# Side-chain swaps in an antibody Fv against an ArsR family regulator

The target is an ArsR family transcriptional regulator from Mesorhizobium.

Target sequence: MNLSQLSSDLDKAFASLADPTRRAILERLTHEGEVAVGELAERFPTSLTAVIKHIDVLCDAGLVRRTRRGRNVCCSLVPAPMAEAKAWLERNLAFWNSSFDRLGEIVDGDKE

Starting Fv, numbered sequentially along each chain: VH: EVQLQQSGPELEKPGASVKISCKASGYTIDDYYMNWVKQSNGKSLEWIGNILFEDGSTSYNQKFKGRATLTVDKSSSTAYMQLKSLTSEDSAVYYCARDTLVSLAMEYWGQGTTLTVSS VL: DIQMTQSPASLSASVGETVTITCRASKNIDNNLAWYQQKQGKSPQLLVYNAKKLAEGVPSRFSGSGSGTQFSLKINSLQPEDFGSYYCQHDSSEPFTFGGGTKLEIK

This is the structural model for those sequences.
């Protein structure tokens, strides 16, 4: 995967997360695993059509996979792209913490 | 915006085969079944079978098994139904119809393809 | 195969009347039933799925009811555009059979 593709994948992931309904969908999938589209639609005040569009966005971002199970289509999380978004956030947070810790060590070390 | 466009009318002789196409547009095709339905005499509806675009898996009404073959070409978003060993009882209008993500009910239908089988 | 018995086969009614079409399954199909409308020379159109849920864009004067083996489609306050043929279909187990149809005609 080249750097351009990796940046595009991160862009899609973060853009898909910039919606409270889509975040709520992801949270349910995290806790419940695989959930039918119809069950998801019943949990939200939005229409079935609107829920399907949210799922389309999440699937295009690579965060959600659909699986046909007879009369139902079910959704589940795809771990890898979410892990990359998480890793990006953690690297930046760790950078800040590490920089402050190193500053503290320098100050404390000088006192002896 | 969802559209199912079927190939045009067919005229065939008994014993021949026919292949009807159904081109899908306006949606992501992978997770939907494409159904095929026969309508005889402008009234009787019979389910022929369905096919899932994602993996090409099929189910058939036993009445048509062995004579009907369903296939898909994902690159062109097109489903096909081939019907072999035609008889005059195969003269009918044939529809493709896409289901939903929440039921197997057929939400969008093609315009129909008229097949005439005559000696 | 599950047989779908639809009645009546034909029905005459006036604009403004309320009509009910019934469908009986030979086996329990839970709520796995759809209703379709077909106008002369047109493809069928989905009205109701899962026995009671209206398809997108279907007017609220249509309602589906029933579960198990007995199902109904009710059309309140008929409009000129409601005349045509109506079909039920189950999707419980293959093959997904249709009822014989009901032709709704203007009186």

All structures and outcomes here are computed predictions, and none has been confirmed by experiment.

Round 1. With heavy-chain L104R and light-chain N32S in place, predicted binding falls. Heavy-chain Leu104, in CDR-H3, rests against target Arg71. Arginine keeps that contact but brings a positive charge near target Arg68. In CDR-L1, serine gives up both the hydrogen bond and the packing that Asn32 makes with target Arg71. Either repulsion or lost contact could explain the fall. The starting design remains the template, the best design so far and the one on which the next swaps are made.

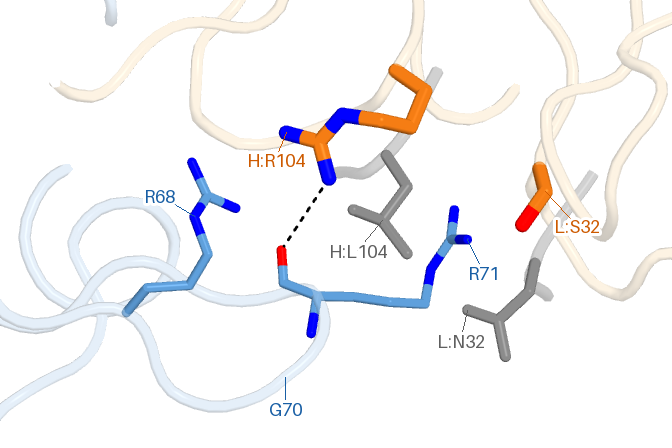
Heavy-chain L104R and light-chain N32S near target Arg68 and Arg71, with old side chains gray, new ones orange and target residues blue. Here and below, any dashes link polar atoms that lie close in one sampled model; the description keeps to bonds found in a majority of the models.

Round 2. Carrying heavy-chain D31I and light-chain S92R, the binder is improved in predicted binding over the template. In CDR-H1, Ile31 trades a salt bridge with target Arg66 for broader packing across target Arg66, Thr67, Arg68 and Val73, keeping the backbone hydrogen bond to Arg68. In CDR-L3, Arg92 retains a backbone hydrogen bond to target Arg71 but sets a like charge beside it, and light-chain Asn32 loses its hydrogen bond to that residue. The added packing plausibly outweighs these costs, though neither swap is tested alone. Both enter the template.

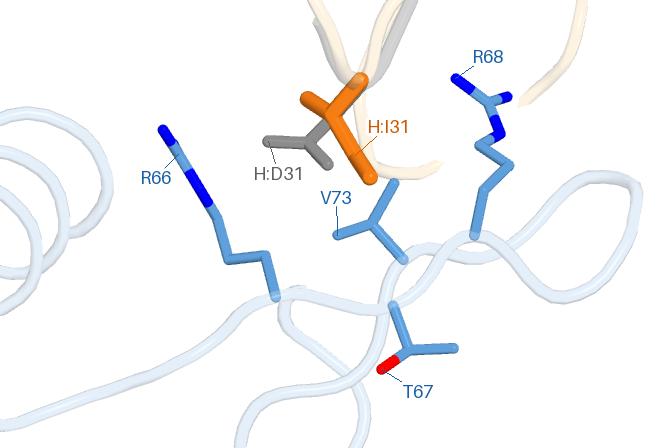
Heavy-chain D31I beside target Arg66, Thr67, Arg68 and Val73.

Round 3. Heavy-chain Y33L and L101K, applied to this template, yield a much looser binder in the prediction. In the template, heavy-chain Tyr33 lies against target Arg68, while Leu101 of CDR-H3 touches target Ile52 and Val73 and pairs its backbone with the latter. The variant cannot be placed reliably on the target, so its contacts are unknown. Lysine may be ill suited to a nonpolar patch bordered by arginine, and losing the tyrosine ring may also matter. Neither swap is kept.

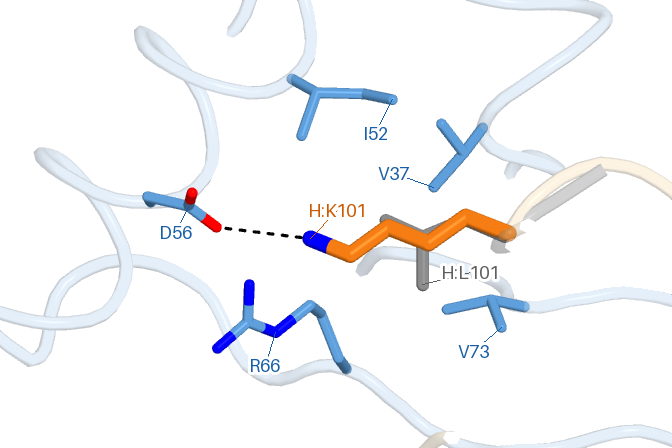
Heavy-chain L101K with target Val37, Ile52, Arg66 and Val73.

Round 4. What light-chain N32Y and Y49W do to modelled binding is improve it. Light-chain Tyr49, a framework residue, only grazes target Leu48, whereas the larger tryptophan packs against it. Light-chain Tyr32 lies against target Arg71, as the asparagine does in the template, but offers an aromatic face, generally a good partner for arginine. Together they appear to outweigh two losses: the contact of heavy-chain Ile31 with target Val73, and the backbone hydrogen bond between heavy-chain Ser103 and target Arg71. Both swaps are carried forward.

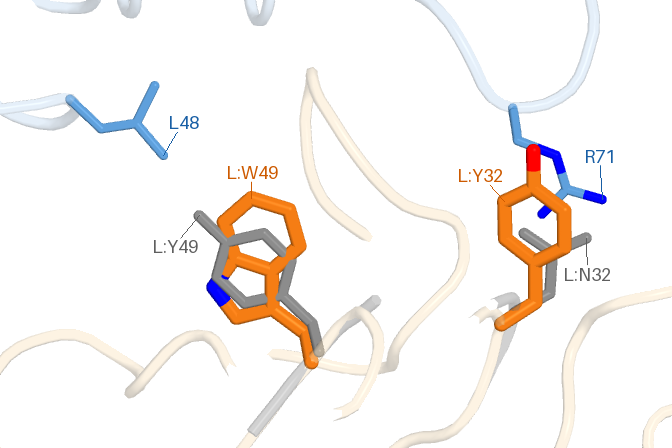
Light-chain N32Y and Y49W with target Leu48 and Arg71.

Round 5. Taken as a pair, heavy-chain L52Q and L101W are expected to make binding far weaker than the template's. In CDR-H2, Gln52 replaces packing against target Arg68 with a hydrogen bond to its backbone. Heavy-chain Trp101 extends to target Ile55 and Arg66 but loses the backbone pairing with target Val73. The binder shifts, and heavy-chain Val102 leaves target Val37, Gly38 and Leu48 for Ile52. The indole may be too bulky to fit without displacing the loop. The template stands.

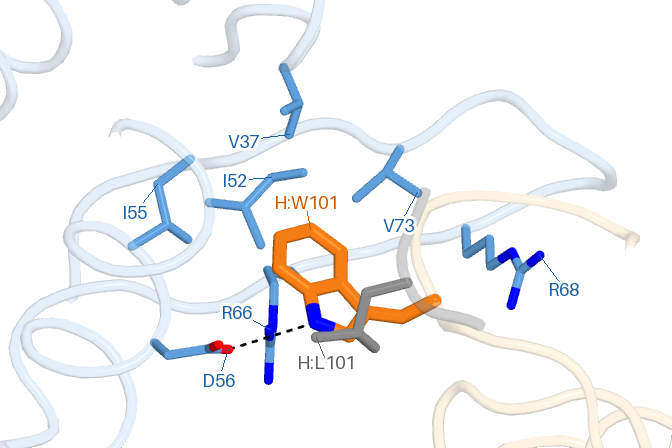
Heavy-chain L101W among target Val37, Ile52, Ile55, Arg66 and Val73, with the old binder laid onto the new pose.

Round 6. Predicted binding with heavy-chain V102L and light-chain R92Y worsens sharply. Heavy-chain Leu102 still meets target Val37 and Leu48 but no longer Gly38, and light-chain Tyr92 preserves the backbone hydrogen bond to target Arg71. Elsewhere, heavy-chain Leu101 loses touch with target Val37, and the salt bridge from light-chain Lys53 to target Glu42 opens. The longer leucine may unsettle CDR-H3, but these modest changes do not fully explain so large a fall. Both swaps are dropped.

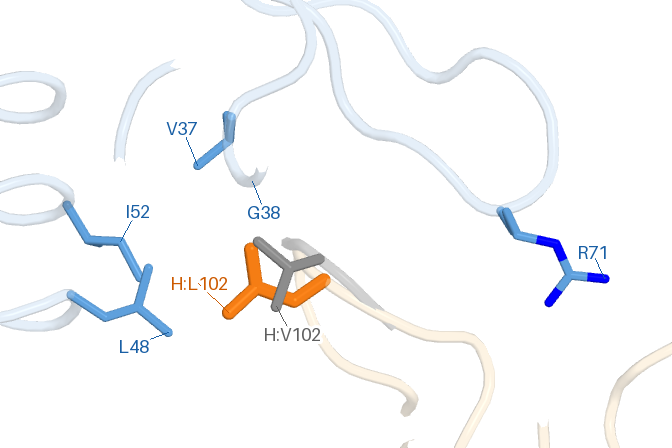
Heavy-chain V102L near target Val37, Gly38 and Leu48.

Round 7. With heavy-chain Y32F and S103I in place, computed binding falls steeply. Both original residues are marginal to the interface: heavy-chain Tyr32 brushes target Arg68, and heavy-chain Ser103 brushes target Arg68 and Arg71. No dependable arrangement emerges for the variant, so contacts cannot explain the result. One possibility is that a bulky, branched isoleucine disturbs a loop shape that serine allows. The template is unchanged.

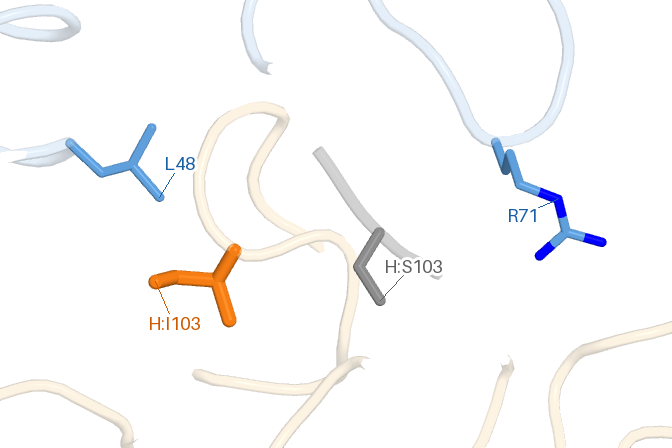
Heavy-chain S103I near target Leu48 and Arg71, with the variant laid onto the earlier design's pose.

Round 8. Carrying heavy-chain Y33R and D99L, the binder is greatly impaired in predicted binding. The template holds target Arg68 with the ring of heavy-chain Tyr33 and a salt bridge from Asp99 of CDR-H3. The swaps remove both and add a positive charge. The binder adopts a different pose, in which its Leu99 lies against target Pro45 and its Arg33 just reaches that proline. This suggests that the partners of target Arg68 help to fix the binder's position. Neither swap is retained.

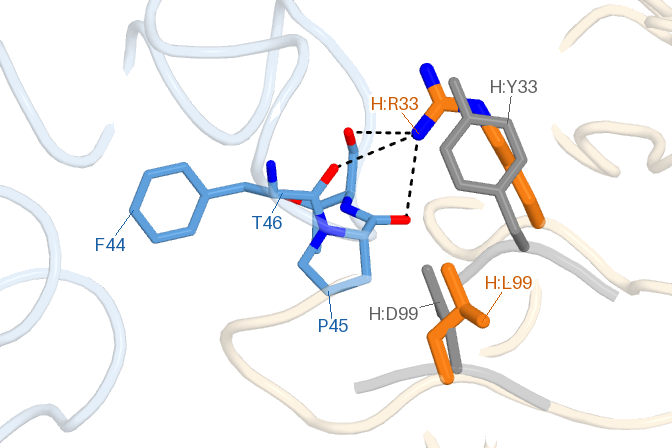
Heavy-chain Y33R and D99L with target Phe44, Pro45 and Thr46, the old binder laid onto the new pose.

Round 9. Heavy-chain Y32Q and L101F, applied to the template, yield a binder modelled as far looser. Heavy-chain Gln32, like the tyrosine, scarcely reaches target Arg68. Heavy-chain Phe101 keeps the contacts with target Ile52 and Val73, including the backbone pairing, but loses Val37, while heavy-chain Ile31 regains target Val73. A rigid ring may fit this patch less well than leucine, although the contacts change little for such a large effect. The pair is set aside.

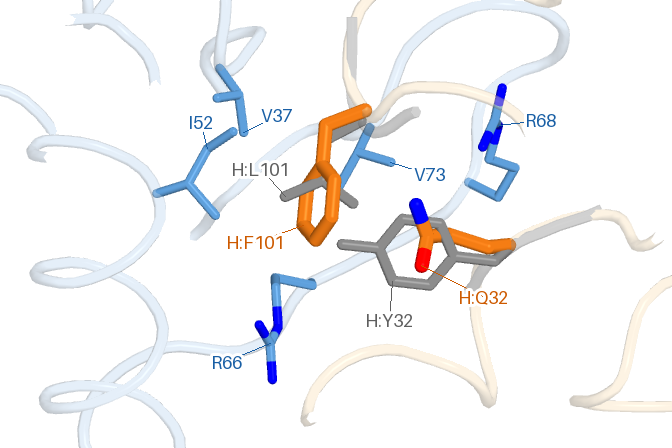
Heavy-chain L101F and Y32Q with target Val37, Ile52, Arg68 and Val73.

Round 10. The effect of heavy-chain D99N and L101P on predicted binding is to reduce it. Neutral heavy-chain Asn99 cannot form the salt bridge and hardly touches target Arg68. Heavy-chain Pro101, which has no backbone amide hydrogen, loses the pairing with target Val73 and packs against target Ile52 alone. The salt bridge from light-chain Lys53 to target Glu42 also goes. Either swap could be responsible, and the template stays as it is.

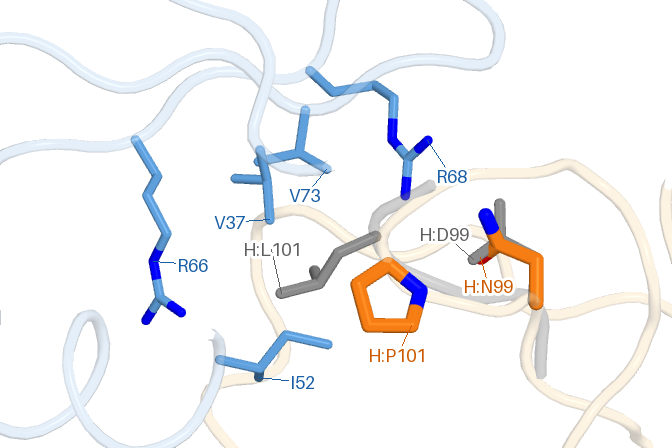
Heavy-chain L101P and D99N with target Val37, Ile52, Arg68 and Val73.

Round 11. Taken together, heavy-chain F53P and L101D give a variant expected to bind more tightly than the template. Heavy-chain Asp101 surrenders the packing and backbone pairing with target Val73, but still touches target Val37 and Ile52 and forms a salt bridge with target Arg66. Heavy-chain Tyr32 gains a hydrogen bond to the same arginine, and heavy-chain Ile31 gains packing against target Arg68 and Val73. Contacts with target Gly38 and Glu42 lapse. Pairing the charge at the edge of the nonpolar patch is the likeliest benefit. Heavy-chain position 53 makes no lasting target contact before or after, though proline could act indirectly through CDR-H2. Both swaps join the template.

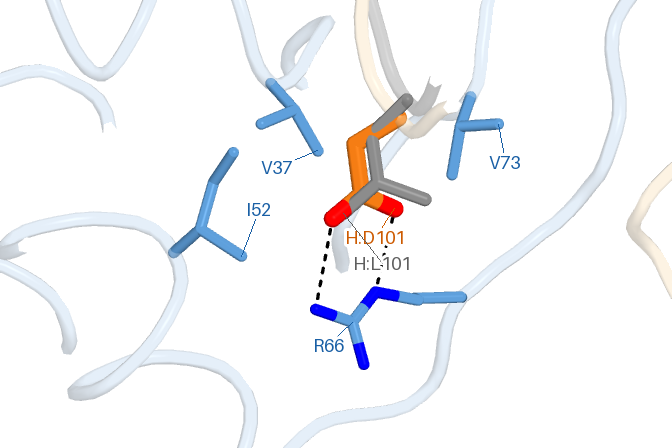
Heavy-chain L101D among target Val37, Ile52, Arg66 and Val73.

Round 12. Modelled binding with heavy-chain V102I and light-chain Y32I worsens. Heavy-chain Ile102 keeps target Val37 and Leu48 and adds Gly38, and heavy-chain Asp101 gains backbone pairing with target Val73. Light-chain Ile32 still touches target Arg71, but light-chain Arg92 loses its backbone hydrogen bond there. The cost may lie in a poorer fit around that arginine without the aromatic ring, or in the extra bulk in CDR-H3. Neither swap is kept.

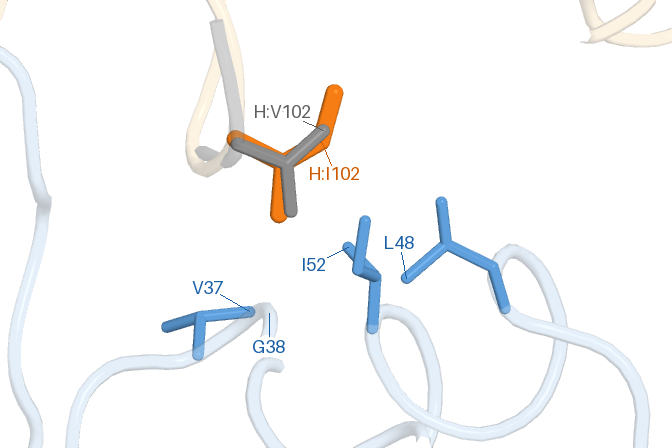
Heavy-chain V102I beside target Val37, Gly38, Leu48 and Ile52.

Round 13. With light-chain E56L and D91M in place, predicted binding falls a long way. In CDR-L2, Leu56 touches target Thr49 and Lys53 but cannot make the glutamate's hydrogen bond to Thr49. In CDR-L3, Met91 keeps the backbone hydrogen bond to target Arg71 and loses the salt bridge. The binder also shifts. Nonpolar contact seems a poor substitute for these polar links, and the template retains both acids.

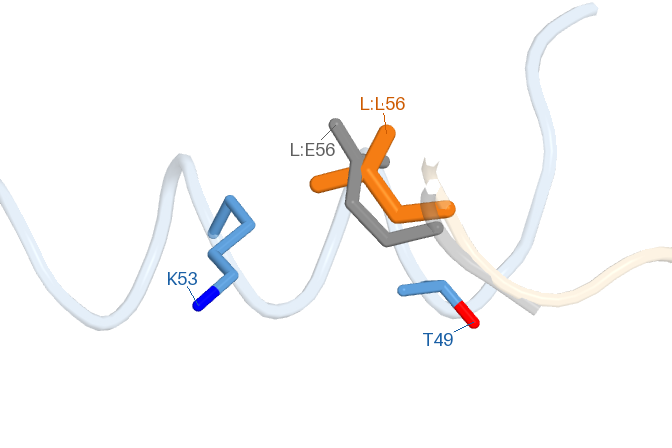
Light-chain E56L near target Thr49 and Lys53, with the old binder laid onto the new pose.

Round 14. Carrying heavy-chain D99E and D101H, the binder is impaired in computed binding. Heavy-chain Glu99 preserves the salt bridge with target Arg68, whereas heavy-chain His101 loses the one with target Arg66 and touches only target Ile52. New packing elsewhere on target Val73 and Gly38 comes with lost contacts at target Arg68 and Arg71. The missing salt bridge is a reasonable explanation, though the longer glutamate may contribute. The template stands.

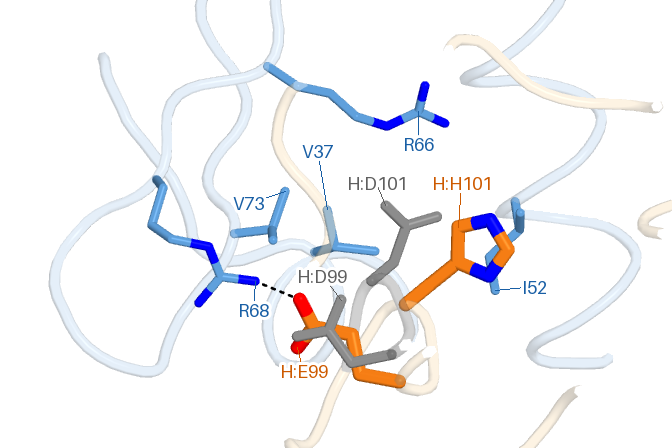
Heavy-chain D101H and D99E with target Val37, Ile52, Arg66 and Arg68.

Round 15. Heavy-chain Y32D and V102I, applied to the template, yield a much looser predicted binder. Heavy-chain Asp32 exchanges a hydrogen bond to target Arg66 for a salt bridge with target Arg68, which heavy-chain Asp99 already serves. Heavy-chain Ile102 reaches target Ile52, as heavy-chain Asp101 leaves it for target Val73. Packing is also lost between heavy-chain Ile31 and target Arg68, and between light-chain Glu56 and target Thr49. Since V102I accompanies a smaller fall in round 12, Y32D probably carries a cost despite its salt bridge. Both are dropped.

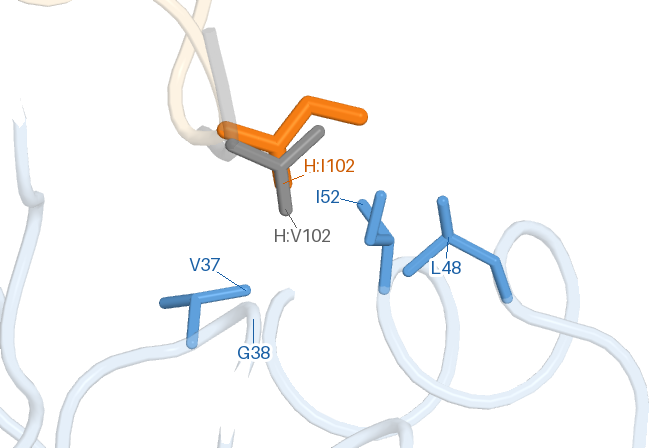
Heavy-chain V102I with target Val37, Gly38, Leu48 and Ile52.

Round 16. What heavy-chain D101M and light-chain D91E do to predicted binding is reduce it. Heavy-chain Met101 packs across target Val37, Ile52, Arg66 and Val73, and CDR-H3 gains backbone hydrogen bonds to target Arg68, Arg71 and Val73. However, target Arg66 loses both its salt bridge and its hydrogen bond from heavy-chain Tyr32. Light-chain Glu91 keeps the backbone hydrogen bond to target Arg71 but not the salt bridge. The new contacts apparently fail to repay the lost charge pairs, and neither swap is adopted.

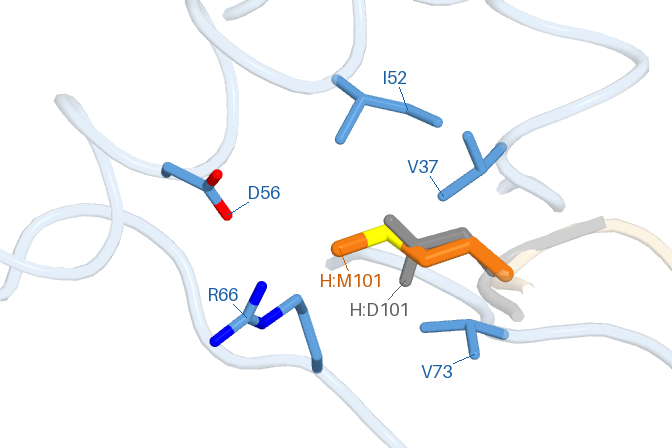
Heavy-chain D101M among target Val37, Ile52, Arg66 and Val73.

The best design overall is the template from round 11, which is predicted to bind far better than the starting Fv and has a confidently modelled interface. It carries heavy-chain D31I, F53P and L101D with light-chain N32Y, Y49W and S92R.

Final sequence: VH: EVQLQQSGPELEKPGASVKISCKASGYTIDIYYMNWVKQSNGKSLEWIGNILPEDGSTSYNQKFKGRATLTVDKSSSTAYMQLKSLTSEDSAVYYCARDTDVSLAMEYWGQGTTLTVSS VL: DIQMTQSPASLSASVGETVTITCRASKNIDNYLAWYQQKQGKSPQLLVWNAKKLAEGVPSRFSGSGSGTQFSLKINSLQPEDFGSYYCQHDRSEPFTFGGGTKLEIK

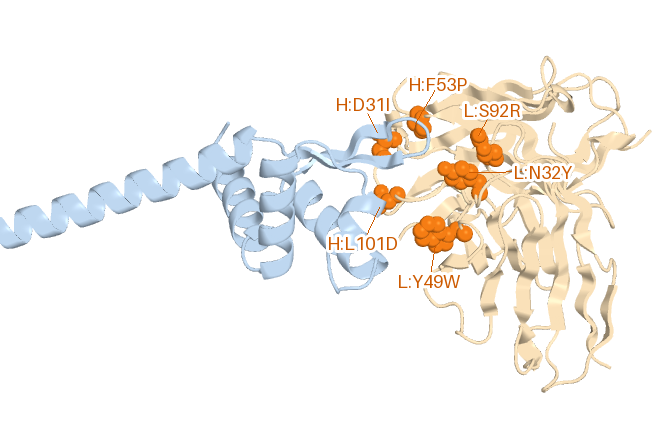
The whole final complex, with the target pale blue, the binder pale orange and the side chains that differ from the start shown as orange spheres.

The predictions favor a binder that meets each of three target arginines with an aspartate and with aromatic or aliphatic packing. Target Arg66 pairs with heavy-chain Asp101, supported by heavy-chain Ile31 and Tyr32. Target Arg68 pairs with heavy-chain Asp99 and lies against heavy-chain Ile31, Tyr33 and Leu52. Target Arg71 pairs with light-chain Asp91, lies against light-chain Tyr32 and heavy-chain Leu104, and forms a hydrogen bond with the backbone of light-chain Arg92. On the neighboring helices, the favored partners are a compact heavy-chain Val102 for target Val37 and Leu48, a broad light-chain Trp49 for target Leu48, and a hydrogen-bonding light-chain Glu56 for target Thr49.

Because every swap comes in a pair, preferences at single positions remain inferences. The predictions disfavor variants with new positive charge at heavy-chain 33, 101 or 104, rings at heavy-chain 101, or added bulk at heavy-chain 102 and 103. They also disfavor variants that neutralize or lengthen the three paired aspartates. An acid is not favored everywhere, as heavy-chain 31 and 32 suggest: the preferred pattern is one well-placed aspartate for each arginine, with close packing around it.